The target is a MarR family protein from Roseomonas, possibly a single domain of it: MTVENLMVLLKVAQNPDIRQSDLAKDMEMSPSVSSRNIAELSEVKLHGQPGLGFLDSRPDIMDRRHKQLSLTKDGEKFVSRLEAVVD

The starting design is a 90-residue minibinder: MKDLKDMSPEERAKFFRERLKKNPEADKILSDVIDDLDDELSDDDKKVIILEIIYMFLKGPTKEAMKIIKENPKVQEKVIEFVAKLAALQ

The predicted pose of the binder on its target:
């Protein structure tokens, strides 16, 4: 897990269902950098290898060309553990 | 709820010690992680540094947290190690 992974994960935690494009814009990331971080945080990353399993991606109901991001149950547990330590 | 930036160093240390008492599994992981950090600081001061960074990622200011870890690669390593080990708990 990288610092960029952590920042992306927390951005999604604070903004459920954020569009992937909006997340990249808000974090000033290129499309390739944002896609790599999202894949690493998902259940399956590049080449079929397992990712961290903290993010889900699904098509936006209003525009299927855009994907929305949310936390998995494991992602919610992880963020809750972080919050419990410092909040 | 008090912002960390409004606290003195002693107030911040007390704040995080109280959180760690409520979370002994996190305290144990954190104790293991800080072993390699600067020996000039007490163990409590080392723990506070890591928890302050995590607090800033969660509550802001995130840009200040990024600046600190970019300037301190060893601290960055320990923050990520702590977060990763915490994620591995049941």
């Amino acid at each position: 897990m990288t610092v960029e992974n952590l920042m992306v994960l927390l951005k999604v935690a604070q903004n459920p269902d954020i569009r992937q494009s909006d997340l990249a814009k808000d974090m000033e990331m290129s499309p390739s950098v944002s896609s790599r971080n999202i894949a690493e945080l998902s259940e399956v990353k590049l080449h079929g290898q397992p990712g961290l399993g903290f993010l889900d991606s699904r098509p936006d109901i209003m525009d299927r060309r855009h994907k929305q991001l949310s936390l998995t149950k494991d992602g919610e547990k992880f963020v809750s553990r972080l919050e419990a330590v410092v909040d | 709820m008090k912002d960390l930036k409004d606290m003195s160093p002693e107030e911040r240390a007390k704040f995080f010690r109280e959180r760690l008492k409520k979370n002994p599994e996190a305290d144990k992981i954190l104790s293991d992680v800080i072993d390699d950090l600067d020996d000039e600081l007490s163990d409590d001061d080392k723990k506070v540094i890591i928890l302050e960074i995590i607090y800033m990622f969660l509550k802001g200011p995130t840009k200040e947290a990024m600046k600190i870890i970019k300037e301190n690669p060893k601290v960055q390593e320990k923050v990520i190690e702590f977060v990763a080990k915490l994620a591995a708990l049941q």

The site is largely helical and hydrophobic. Binder helices 1 and 3 meet the target's C-terminal end around Val86 and Asp87, while helices 3, 4 and 5 cover target Val3, Leu6, Met7 and Leu10. Helix 5 also reaches target Phe54, Phe78 and Arg81. All structures and effects on binding here are computed, not measured. Each trial alters the working design, the best one so far.

Problem: What does p.Glu40Pro do in a binder loop?

Solution: Predicted binding is about the same, so Glu40 stays. Neither residue keeps contact with the target, and the loop seems to tolerate a rigid proline.

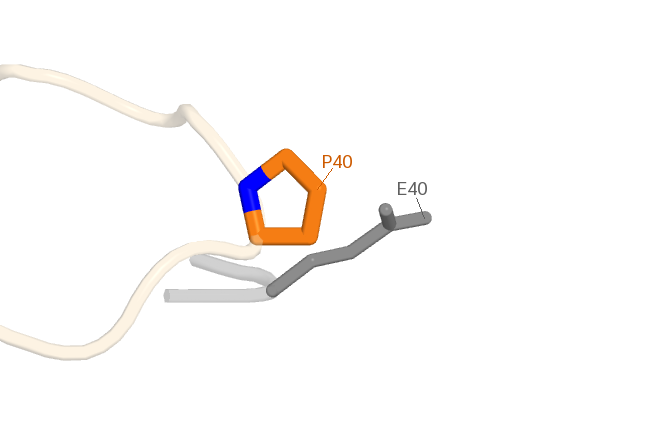
The p.Glu40Pro change has no target residue near enough to draw; close-ups show old side chains gray, new ones orange and target residues blue. Dashes in these pictures mark polar contacts in a single prediction; the text follows the consensus of the predictions, so the two can differ.

Problem: How does p.Ala84Leu fare in helix 5?

Solution: It ties by the score and is not kept. Leucine reaches target Met1, which alanine did not, but binder Val83 loses that contact, so the gain may be only an exchange.

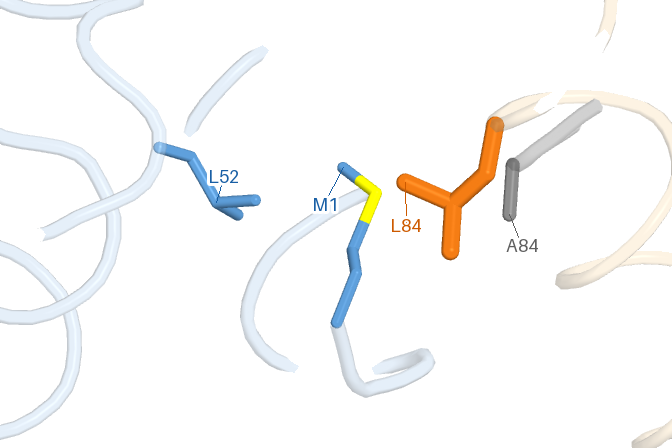
The p.Ala84Leu change with target Met1 and Leu52.

Problem: What follows from p.Met1Val and p.Leu89Lys, at the binder's two ends?

Solution: The model sees no real difference, and both are dropped. Position 1 loses a faint touch on target Asp87. Lys89 keeps leucine's hydrogen bond to target Arg81, which uses the binder's backbone and needs no particular side chain.

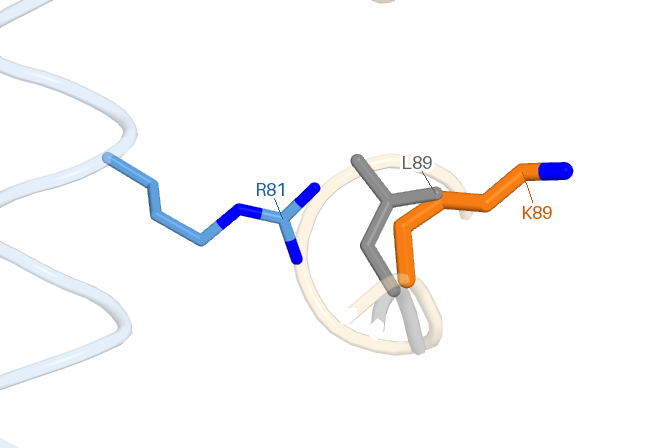
The p.Leu89Lys change with target Arg81.

Problem: What about p.Leu86Arg in helix 5?

Solution: Binding is predicted to hold level, so Leu86 remains. Leucine's backbone bonds to target Arg81. Arginine bonds to that residue's backbone and packs against it and target Leu82, but brings like charges together, perhaps cancelling the benefit.

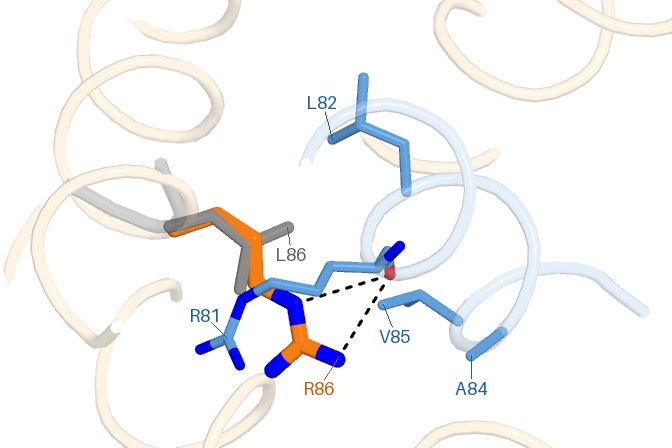
The p.Leu86Arg change with target Arg81, Leu82, Ala84 and Val85.

Problem: Does p.Met66Ile in helix 4 matter?

Solution: Hardly, by the score, and Met66 stays. Methionine spans target Val3 and Met7, whereas the shorter isoleucine holds only Met7, apparently enough here.

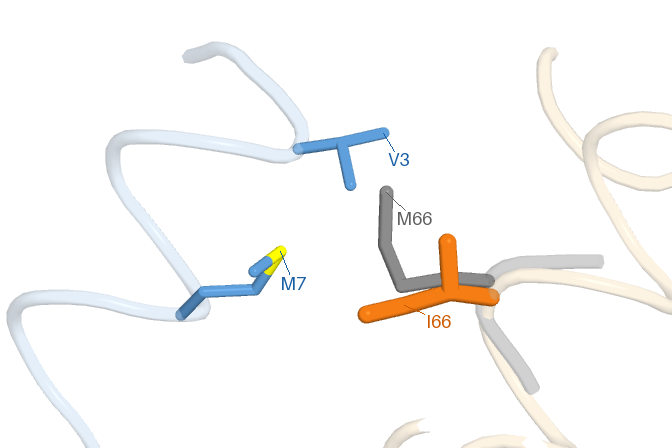
The p.Met66Ile change with target Val3 and Met7.

Problem: What is the effect of p.Ile80Tyr in helix 5?

Solution: It is predicted to impair binding and is discarded. Isoleucine rests on target Thr2 and Val3; tyrosine keeps only Thr2. A compact aliphatic group probably fits against Val3 better than a long ring.

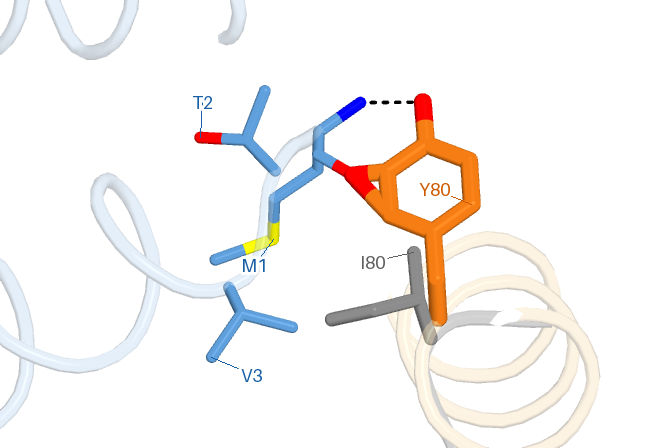
The p.Ile80Tyr change with target Met1, Thr2 and Val3.

Problem: How does p.Thr62Ala fare in helix 4?

Solution: Predicted binding is essentially unchanged, and the change is left behind. Both residues merely graze target Met7, suggesting that threonine contributes little.

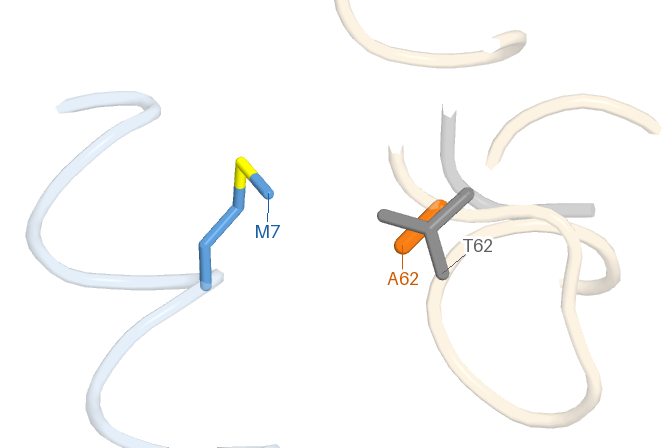
The p.Thr62Ala change with target Met7.

Problem: What happens with p.Pro61Arg and p.Thr62Arg, where a loop enters helix 4?

Solution: This variant is more likely to bind, by the model, and becomes the working design. Arg62 lies against target Met7 and Met27, plausibly because its long hydrocarbon stem reaches where threonine cannot. Binder Asn23 also gains target Val85. Position 61 makes no steady contact before or after, but losing proline could affect the backbone, so the credit belongs to the pair.

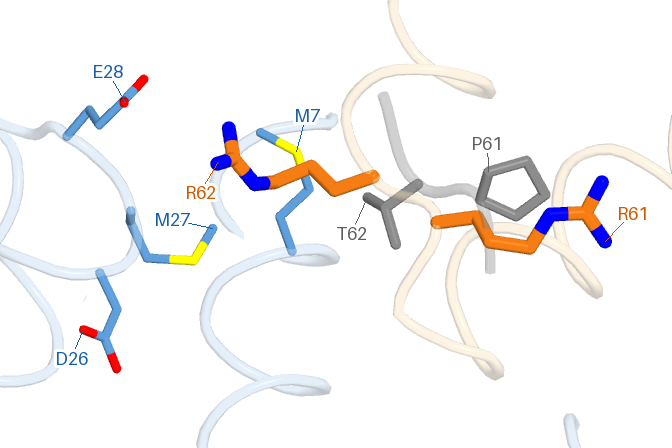
The p.Pro61Arg and p.Thr62Arg changes with target Met7, Asp26, Met27 and Glu28.

Problem: What does p.Ala84Tyr do in helix 5?

Solution: The result is inferior by the score, so Ala84 stays. Tyrosine, like alanine, only brushes target Met1. The contacts do not explain the decline, and the earlier leucine shows that some added bulk is tolerated.

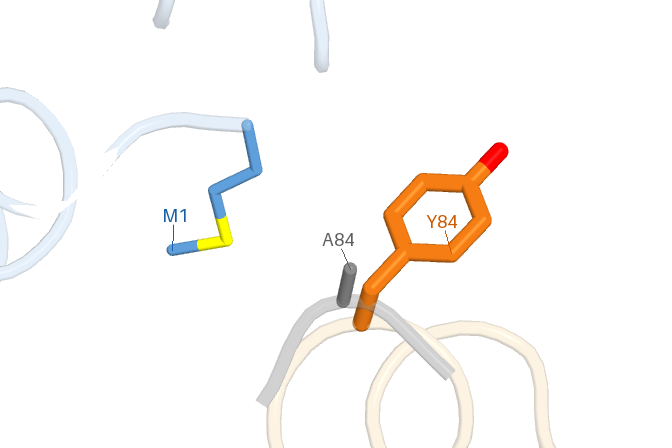
The p.Ala84Tyr change with target Met1.

Problem: How do p.Phe16Thr in helix 1 and p.Ala87Tyr in helix 5 fare together?

Solution: They are predicted to impair binding, and neither is kept. Threonine gives up phenylalanine's packing on target Val86, and binder Lys59 loses its salt bridge to target Asp87. Tyr87 meets the same target Phe54 and Phe78 as alanine. Weaker cover of Val86 is a plausible cause, though either change could be responsible.

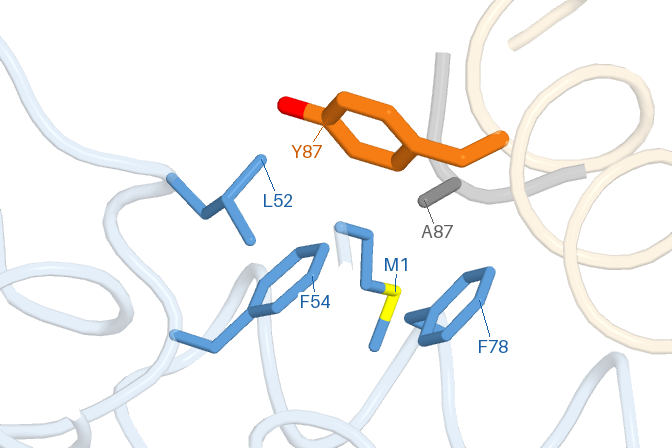
The p.Ala87Tyr change with target Met1, Leu52, Phe54 and Phe78.

Problem: What comes of p.Gln76Ala with p.Ala84Leu, both in helix 5?

Solution: The variant is about as likely to bind, by the model, and is set aside. Ala76 gives up glutamine's contact with target Val3, while Leu84 settles against target Met1, where alanine scarcely reached. Loss and gain may balance.

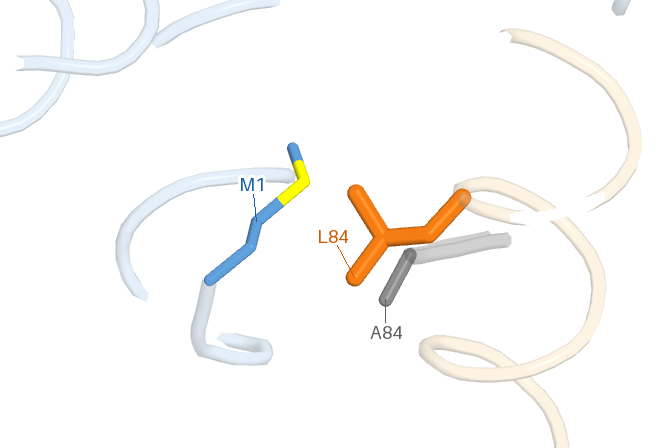
The p.Ala84Leu change with target Met1.

Problem: What about p.Arg19Gly in helix 1 with p.Val83Phe in helix 5?

Solution: Binding is less likely, by the model, so both are dropped. Glycine loses arginine's packing on target Val85 and its hydrogen bond to the backbone of target Asp87, and may loosen the helix. The binder's Lys59 salt bridge also goes. Phe83 keeps valine's partners and adds target Leu9, but its own effect cannot be separated.

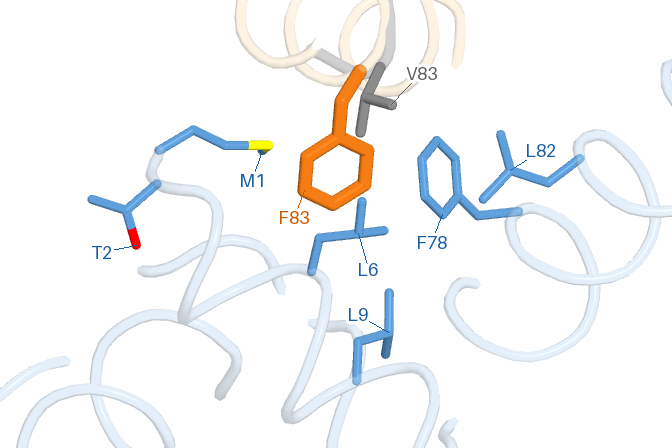
The p.Val83Phe change with target Met1, Thr2, Leu6, Leu9, Phe78 and Leu82.

Problem: How does p.Gln76Val fare in helix 5?

Solution: It is inferior by the score, and Gln76 remains. Glutamine packs against target Val3, which the shorter valine hardly reaches. Contacts around target Val85 and Val86 also rearrange, so the cause may not be local.

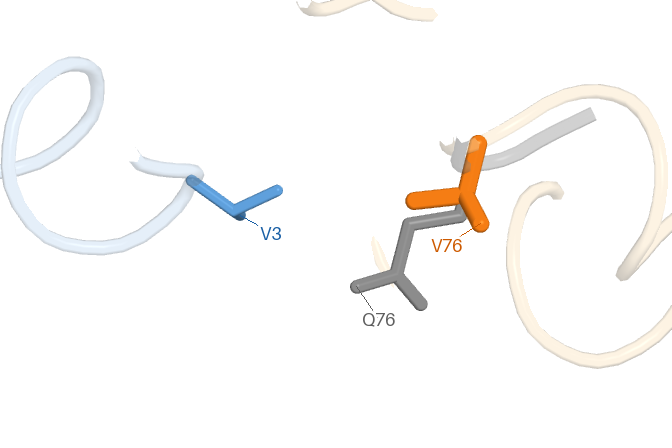
The p.Gln76Val change with target Val3.

Problem: Does p.Phe15Tyr in helix 1 make a difference?

Solution: The score shows a near tie, so Phe15 stays. Both rings lie against target Val86, and tyrosine adds a hydrogen bond to its backbone. That bond may only replace one with water.

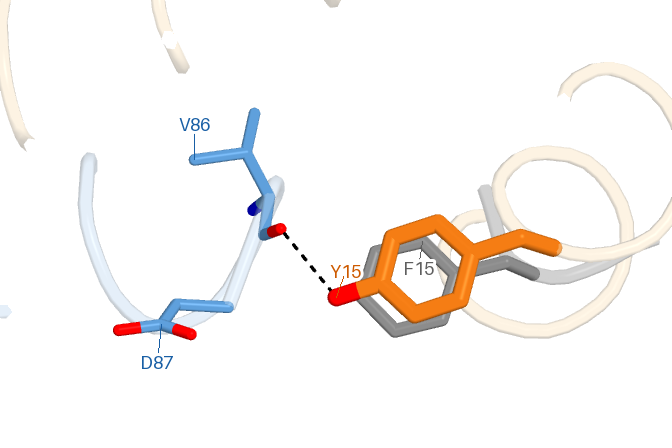
The p.Phe15Tyr change with target Val86 and Asp87.

Problem: What does p.Met1Ser do at the binder's N-terminus?

Solution: It is predicted to improve binding and joins the working design. Neither residue steadily touches the target. Binder Phe57 gains packing on target Val3 as binder Gln76 loses it, but these contacts offer no clear explanation.

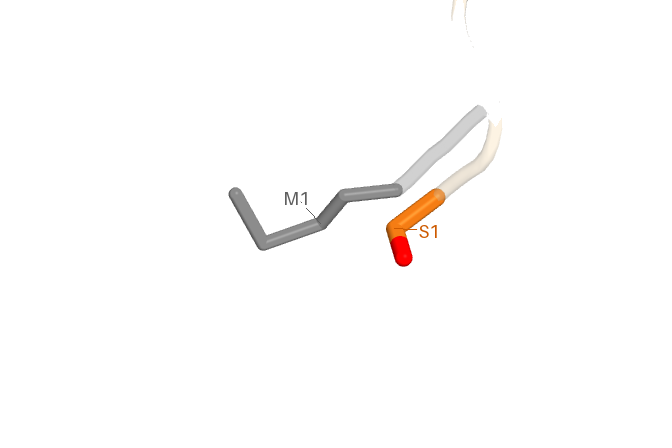
The p.Met1Ser change, with no target residue near enough to draw.

Problem: What happens with p.Gln76Ala alone in helix 5?

Solution: The model makes binding less likely, and Gln76 is retained. Only a faint touch on target Val3 is lost locally, but binder Phe15 and Asn23 let go of the target's C-terminal end. The effect may be indirect and depend on context, since this change was tolerated alongside Leu84 in an earlier working design.

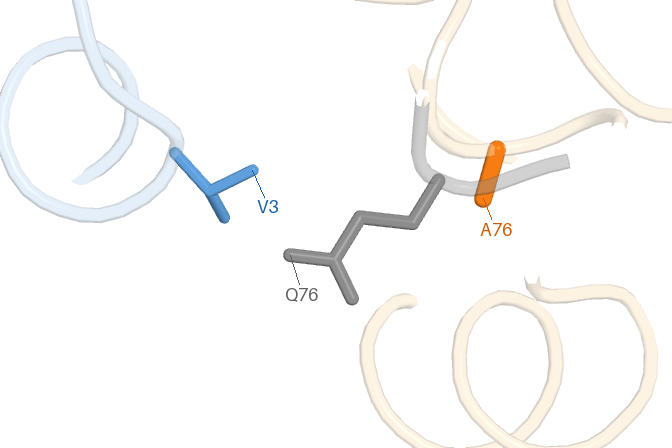
The p.Gln76Ala change with target Val3.

Problem: How do p.Leu51Tyr in helix 3 and p.Ala87Val in helix 5 fare?

Solution: The pair is inferior by the score and is not kept. Tyr51 bonds to the backbone of target Val86 but loses leucine's contact with target Val85, and binder Phe15 and Phe16 leave Val86. Val87 keeps target Phe78 but loses target Phe54. New polar contacts, including a salt bridge from binder Arg19 to target Asp87, seem not to repay the lost packing.

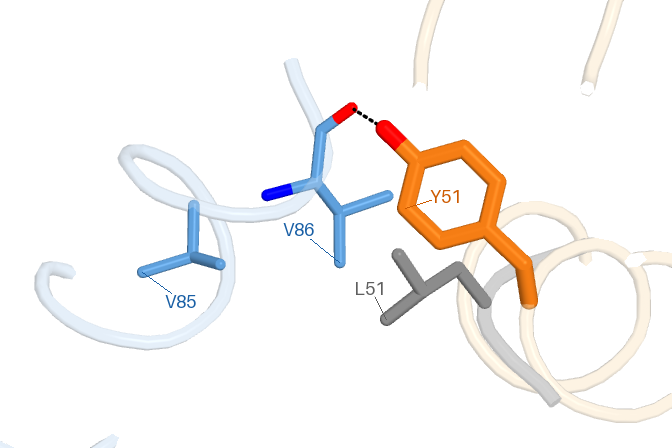
The p.Leu51Tyr change with target Val85 and Val86.

Problem: What follows from p.Arg19Met in helix 1 with p.Leu51Phe in helix 3?

Solution: They are predicted to impair binding severely, and both are discarded. Methionine moves from target Val85 to Val86 and cannot make arginine's hydrogen bonds to the backbone of target Ala84 and Asp87. Phe51 keeps leucine's partners, yet binder Phe15 and Phe16 again leave Val86. Lost hydrogen bonds, crowding by the ring, or both may be responsible.

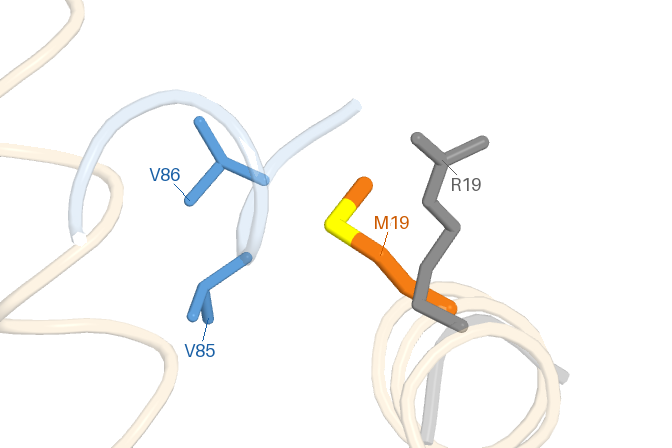
The p.Arg19Met change with target Val85 and Val86, the old binder laid onto the new pose.

The best design overall carries p.Met1Ser, p.Pro61Arg and p.Thr62Arg. It is far superior to the start by the score, and its interface is predicted with confidence: SKDLKDMSPEERAKFFRERLKKNPEADKILSDVIDDLDDELSDDDKKVIILEIIYMFLKGRRKEAMKIIKENPKVQEKVIEFVAKLAALQ

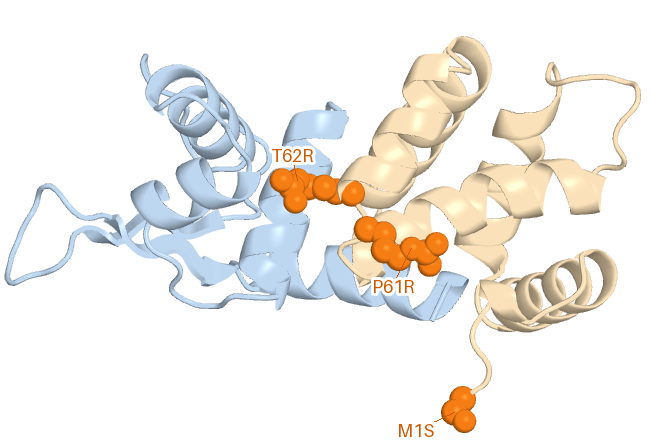
The final complex, target pale blue and binder pale orange, with side chains that differ from the start as orange spheres.

The predictions favor a hydrophobic pocket around target Val85 and Val86, formed by binder Phe15, Phe16, Leu51, Ile54, Tyr55 and Leu58. Beside it, binder Arg19 donates hydrogen bonds to the target's backbone and Lys59 pairs with target Asp87. Over the target's N-terminal helix, they favor nonpolar side chains at binder positions 57, 66, 69, 80 and 83. Small Ala87 suits target Phe54 and Phe78, while the binder's C-terminal backbone bonds to target Arg81.

At the rim, the model prefers a long, basic Arg62, introduced with Arg61. In the final design it covers target Met7 and Met27 and bonds to the backbone of target Asp26, while binder Lys63 pairs with target Glu28. Ser1 is favored too, without an evident contact.

The predictions argue against tyrosine at binder positions 80 and 84, and against shortening Gln76 on its own. With less certainty, because these changes came in pairs, they also discourage replacing Arg19, shrinking Phe16, placing a ring at 51 or enlarging positions 83 and 87.